# A helical minibinder on the surface of CopC

The target is the copper resistance protein CopC from a Chthoniobacterales bacterium. The binder has 64 residues and meets it with two helices.

Target sequence: MSHLSALAAALTLLALQTSALAHSTLDRSEPKDGAILKELPNEIRIWFTEPIKVGLSTVEARNEAGHQIDRQDLRADKKEPVLVSLSLLPNLGVGTYRVSWTAVAQDMHVSKGSYSFRITP

Starting binder sequence: SNVPKLPPEQLAKNMDEAKETMKNLKRLKREAQEAGDDEAAAAVDRQMEQFLEAVVTFFQQQAQ

The two are predicted to dock like this:
């Protein structure tokens, strides 16, 4: 009884995870996750697996102190619908930066995630 | 508990209103952050999360 119940729960969780993976998620970014840079870029670019509803979505960049260091101007590219950009404040300095998002796909499914990059001297 | 199905024009208007509301909440969060008011910024974040949940639920029900 308990083994069959555990298997059923596992199959249900797997099916839910597979469905969630079919929705808009991060495909790639610039800077990449784990990137080490000497110069801070003036914007973050994220390619999602599907277009997102920018007006309902959020993308934030924060420094090690937890301060938001983006310009809160998330926008979709006119030519690449899966590409969004977010401008950064200037002169952010050395340290680790974390990008976090809540993305709403066109079918209204939501995904969340984060990645980081580092600026070195 | 059935939500009435709305015509496409009304759904588009509701989507535009949801986007405008989110834009206003993002502005309030930015203003709280600029004022250094961490409690206000956190409160706006909670409102944004609750509003998004309601919007997503509503539009998913409309698609059924």

The site on CopC comprises a short helix (Val54 to Leu56) flanked by Lys53 and Ser57, strands bearing Thr58, Glu60, Arg62, Thr102, Val104, Met108, His109 and Val110, and the loop residues Gln68 and Gln72. All structures and binding effects here are predictions, not measurements, and may be mistaken. Each mutant of the binder is compared with the parent sequence, the best design up to that point.

## Helix 1 and the target's backbone

The first mutant is K26L/F59L. Binder Lys26 hydrogen-bonds to the backbone of target Ser57, while Phe59, in helix 2, rests against target Met108. The predicted effect is strongly negative, and no reliable binding arrangement emerges. Leucine cannot donate lysine's side-chain hydrogen bond and offers less surface than phenylalanine, so either change could be responsible.

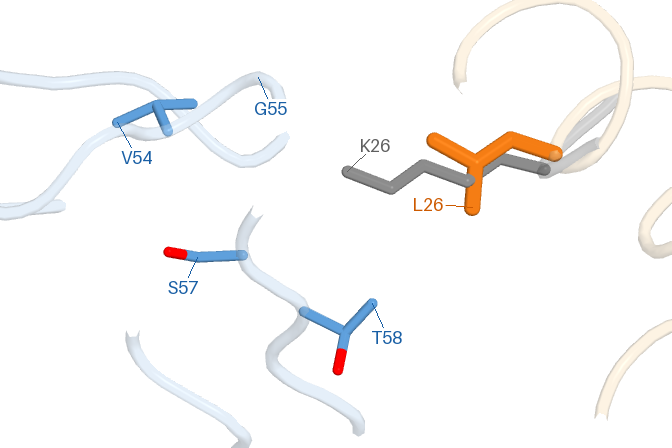
K26L overlaid on the parent's pose near target Val54, Gly55, Ser57 and Thr58, with the old side chain gray, the new one orange and target residues blue. Here and below, any dashes link polar atoms that lie close in one sampled model; the discussion ignores those that don't recur across predictions.

In K19E/K29R, the original Lys19 lies against target Gly55 and Leu56, and Lys29 forms a salt bridge with target Glu60, close to the like-charged Arg62. Here the predicted effect is strongly positive, and the mutant becomes the parent sequence. Glu19 packs against Leu56, and Arg29 keeps both charged neighbors. These similar contacts do not explain the gain, though an acid may be more comfortable than a lysine near target Lys53.

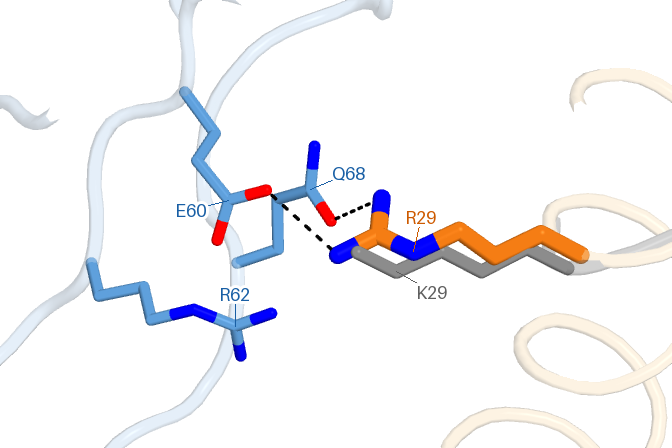
K29R beside target Glu60, Arg62 and Gln68.

E19D/K26R/Q33D alters Glu19, on target Leu56; Lys26, which in this parent bonds to the backbone of target Val54, Gly55 and Ser57; and Gln33, which bonds to target Gln68 and Gln72. The predicted effect is negative by a wide margin. The binder shifts: Asp19 bonds to the backbone of target residues 54 to 56, Arg26 no longer bonds to Val54, and Asp33 has no lasting partner. Binder Asp16 gains a salt bridge with target Lys53, but the bridge to Glu60 and the packing on target Val104 and Val110 disappear. The new polar contacts apparently cannot repay those losses.

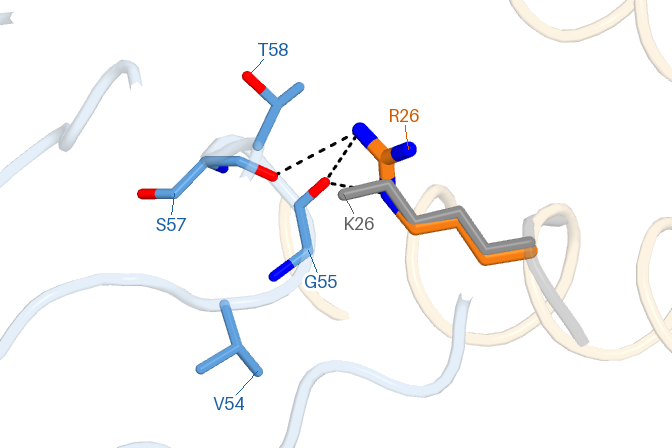
K26R near target Val54, Gly55, Ser57 and Thr58, with the parent overlaid on the mutant's pose.

## Around the target's Glu60

R29P/M48Q replaces Arg29, the partner of target Glu60, and Met48, which only grazes target Thr58. A large negative effect is predicted. Gln48 still grazes Thr58, but Pro29 makes no stable contact, and binder Gln33 loses its bonds to both target glutamines. Proline removes the charge and lacks the backbone NH that a helix needs, which could also unsettle Gln33 one turn away.

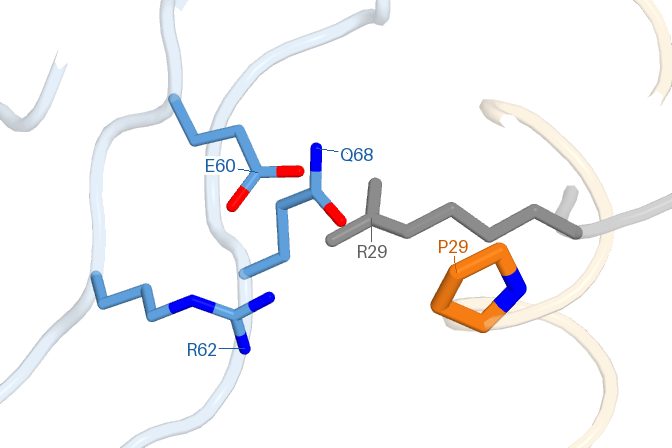
R29P with target Glu60, Arg62 and Gln68.

The mutant R29L/F59L again changes the partner of Glu60, together with the ring resting on target Met108. Its predicted effect is strongly negative. The binder sits differently, with Leu29 making no persistent contact and Leu59 lying on target Val104 and Val110. Leucine suits a helix, so lost contacts are a likelier explanation than a distorted backbone, though the two changes cannot be separated.

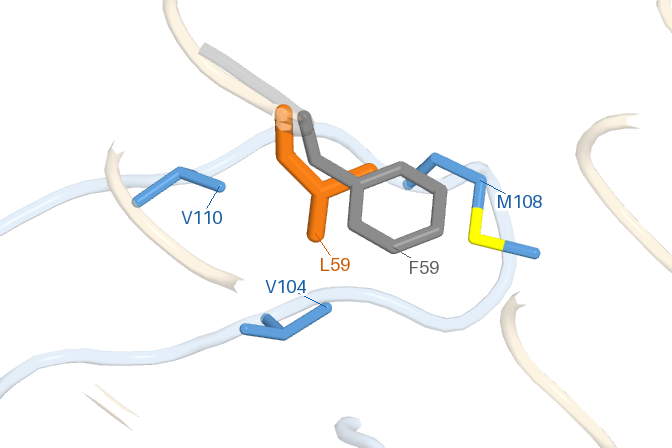
F59L near target Val104, Met108 and Val110, with the parent overlaid on the mutant's pose.

## The binder's outer surface

T21E/Q61A changes Thr21 in helix 1 and Gln61 in helix 2, neither of which has a steady partner on the target. The predicted effect is negative. The new residues also lack partners, so the contacts offer no explanation.

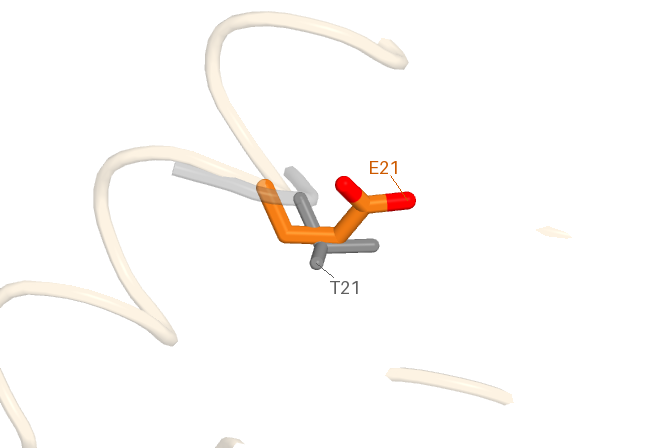
T21E, with the parent overlaid on the mutant's pose and no target residue near enough to draw.

## The nonpolar patch from Leu56 to Val110 of CopC

In L52N/F59Y, the residues replaced are Leu52, which covers target Val104, and Phe59, on target Met108. The effect is predicted to be strongly negative. Tyr59 keeps the Met108 contact, but Asn52 merely brushes target Leu56, Thr102 and Val104. Binder Met22 also leaves Leu56, while binder Met15 moves onto it. A small polar amide is probably a poor cover for this oily surface, and the tyrosine hydroxyl may add a cost.

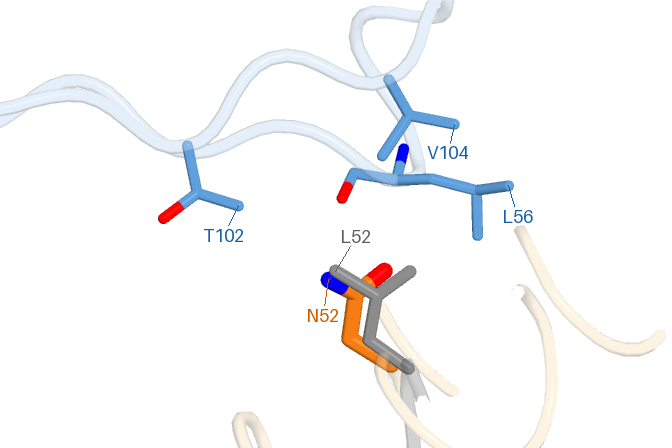
L52N among target Leu56, Thr102 and Val104.

M22D/K26H/V56T involves both helices. Binder Met22 packs against target Leu56, Lys26 bonds to the nearby target backbone, and binder Val56 sits on target Val110. The prediction is a large negative effect, with no dependable model of the complex. Plausibly, aspartate and threonine bring polar groups against hydrocarbon, while histidine lacks lysine's reach.

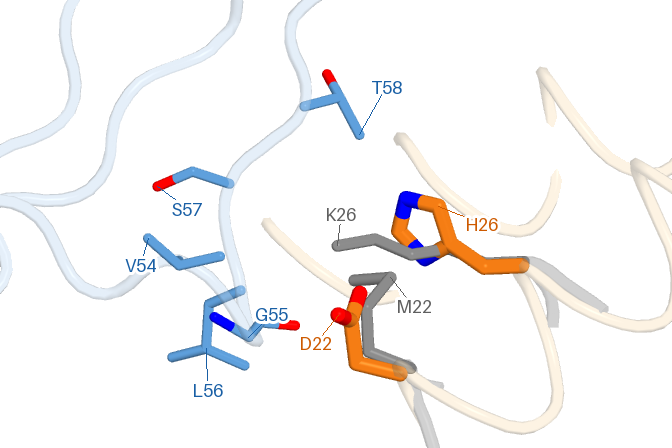
K26H and M22D overlaid on the parent's pose beside target residues Val54 to Thr58.

## Binder position 29 and the chain ends

N2P/R29K changes Asn2, in a loop with no regular target contact, and Arg29, which pairs with target Glu60. The predicted effect is about neutral, and the parent sequence is kept. Pro2 has no partner, and Lys29 preserves the salt bridge. Either basic residue seems to serve, which points to K19E as the likelier source of the earlier gain.

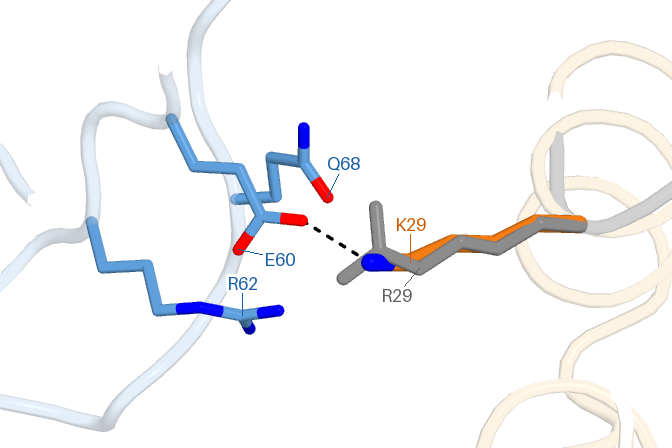
R29K near target Glu60, Arg62 and Gln68, with the parent overlaid on the mutant's pose.

R29K/Q61A combines the same change at the Glu60 bridge with replacement of the unengaged Gln61. Again the predicted effect is essentially neutral, and the parent stays. Lys29 holds Glu60 and adds a hydrogen bond to target Gln68, without evident benefit. Ala61 has no partner and appears tolerated, making T21E the more likely liability in T21E/Q61A.

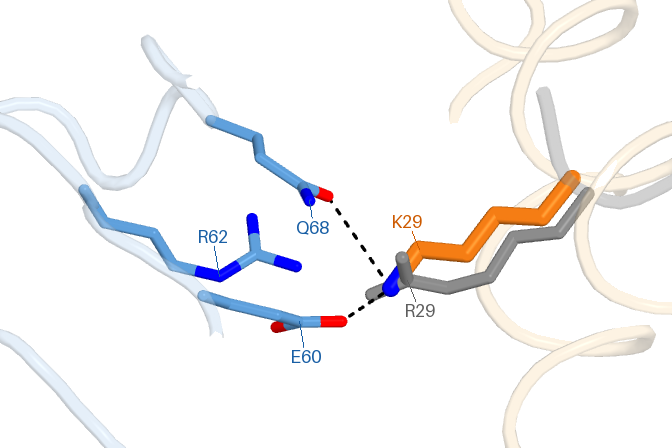
R29K alongside target Glu60, Arg62 and Gln68.

## The strand around the target's Met108

V56H/F59R replaces the binder residues resting on target Val110 and Met108, respectively. The predicted effect is sharply negative. His56 only skims Met108, although Arg59 still packs there. Binder Gln60 loses its bond to the Met108 backbone, and binder Met15 parts from target Lys53. Polar and charged groups are probably costly to bury against this nonpolar surface.

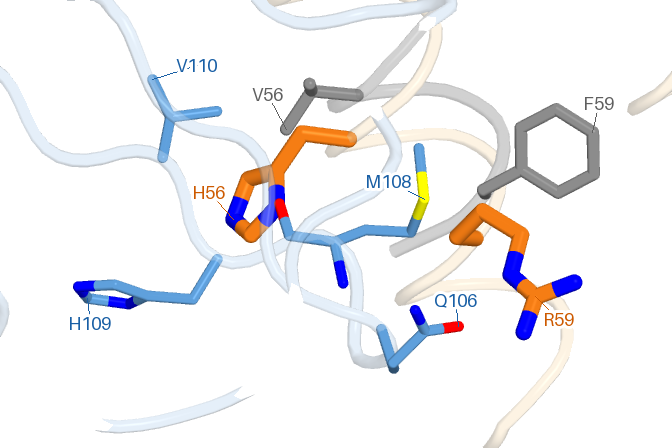
F59R and V56H with target Gln106, Met108, His109 and Val110.

K26H/Q60L changes two residues that bond to target backbone: Lys26, at Val54, Gly55 and Ser57, and Gln60, at Met108. For this pair, a strongly negative effect is predicted. His26 instead packs against and bonds to target Thr58, while Leu60 simply packs on Met108. Both stay in contact, which suggests that the backbone hydrogen bonds at one or both positions matter more than contact alone.

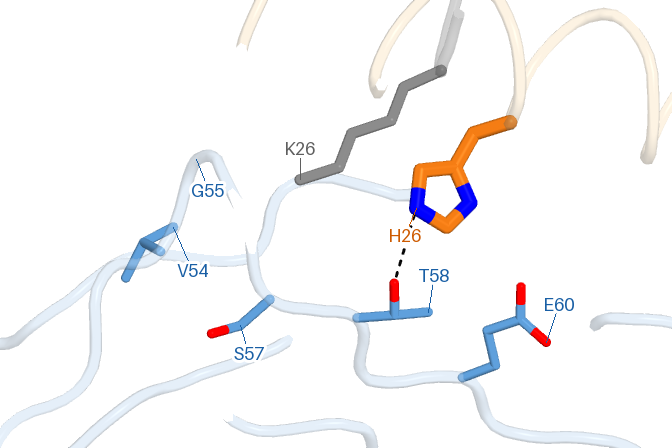
K26H beside target Val54, Gly55, Ser57, Thr58 and Glu60.

## The polar edge of the site

A18V/R29E/Q33P changes Ala18, in slight contact with target Leu56; Arg29, paired with target Glu60; and Gln33, bonded to target Gln68 and Gln72. The predicted effect is strongly negative, and the binder finds no convincing position. Glu29 would set an acid against an acid, and Pro33 would remove hydrogen bonds and strain the helix. The share due to Val18 is unknown.

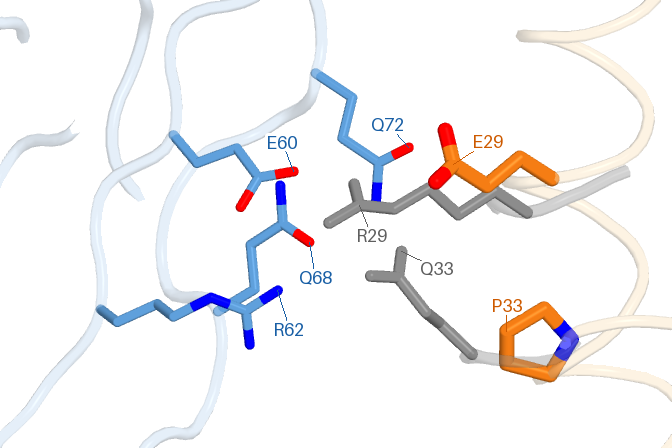
R29E and Q33P with target Glu60, Arg62, Gln68 and Gln72.

In E17M/A40K/D45Q, none of the original residues has a steady target contact in the parent, although Asp45 lies near target Glu60 in the starting design. The predicted effect is positive, and this mutant becomes the parent sequence. Met17 and Lys40 have no regular partners, and Gln45 lightly touches Glu60. Removing an acid near Glu60 may ease repulsion, but no single change can be credited.

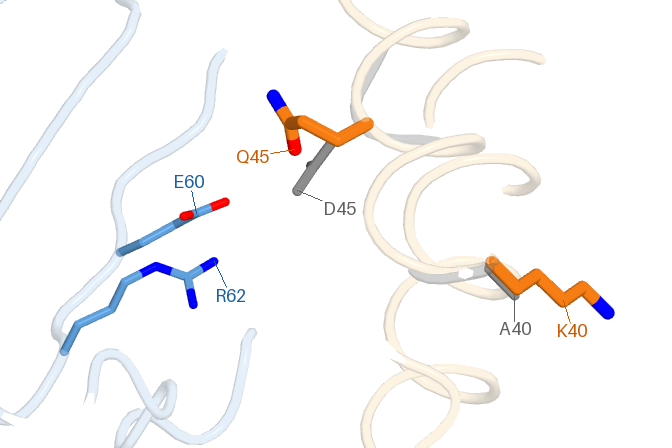
D45Q and A40K, shown with target Glu60 and Arg62.

## Packing around the target's Leu56

V55D/F59I replaces Val55, which lightly touches target Leu56 and Met108, and Phe59, which packs on Met108. A large negative effect is predicted. Ile59 still meets Met108, but Asp55 has no stable partner. Although binder Gln60 gains a bond to target His109, packing is lost on target Lys53, Gly55 and Val104. A charge beside the nonpolar patch, a smaller residue at 59, or both may loosen the fit.

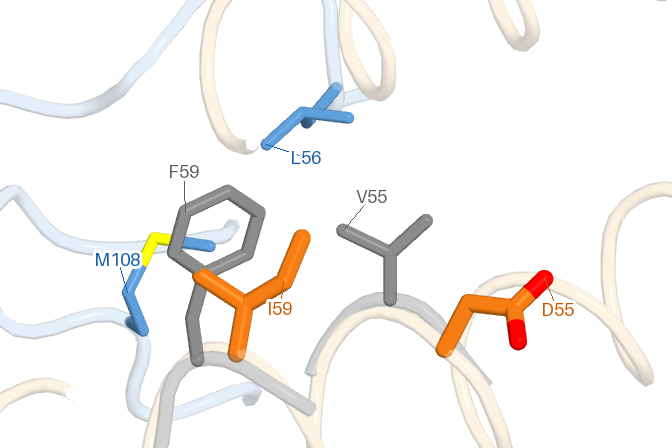
F59I and V55D near target Leu56 and Met108.

A18G/M22Y changes two neighbors of target Leu56: Ala18 brushes it and Met22 packs against it. The predicted effect is negative. Gly18 still brushes Leu56, Tyr22 spans Leu56 and target Thr58, and binder Leu52 gains contact with Leu56, while binder Glu19 leaves target Gly55. Glycine may weaken the helix, or the rigid ring may fit less well than flexible methionine.

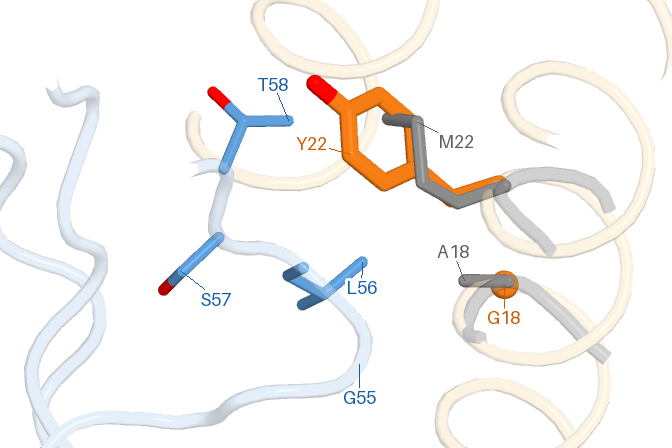
M22Y and A18G beside target Gly55, Leu56, Ser57 and Thr58.

## The complete interface

The best design carries E17M/K19E/K29R/A40K/D45Q. It is predicted to be far better than the starting binder, with a confidently modelled interface.

Final binder sequence: SNVPKLPPEQLAKNMDMAEETMKNLKRLRREAQEAGDDEKAAAVQRQMEQFLEAVVTFFQQQAQ

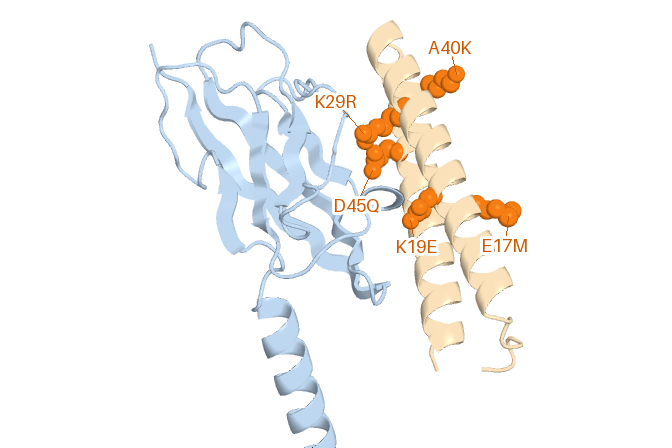
The final complex, with the target pale blue, the binder pale orange and side chains that differ from the start as orange spheres.

The predictions favor a nonpolar cover for the target's nonpolar patch: binder Met22 on Leu56, Leu52 on Val104, Val56 on Val110, and Phe59 and Met15 on Met108. Around it, they favor binder Lys26 and Gln60 bonding to target backbone, arginine or lysine at 29 facing target Glu60, and Gln33 reaching target Gln68 and Gln72. Glutamate at binder position 19 and a neutral residue at 45 accompany the predicted gains.

The predictions disfavor polar or charged replacements over the patch, prolines in helix 1, loss of the positive charge at 29, and every replacement tried for Lys26 or Phe59. Because each mutant combines changes, these preferences are firmer as a pattern than for any single position.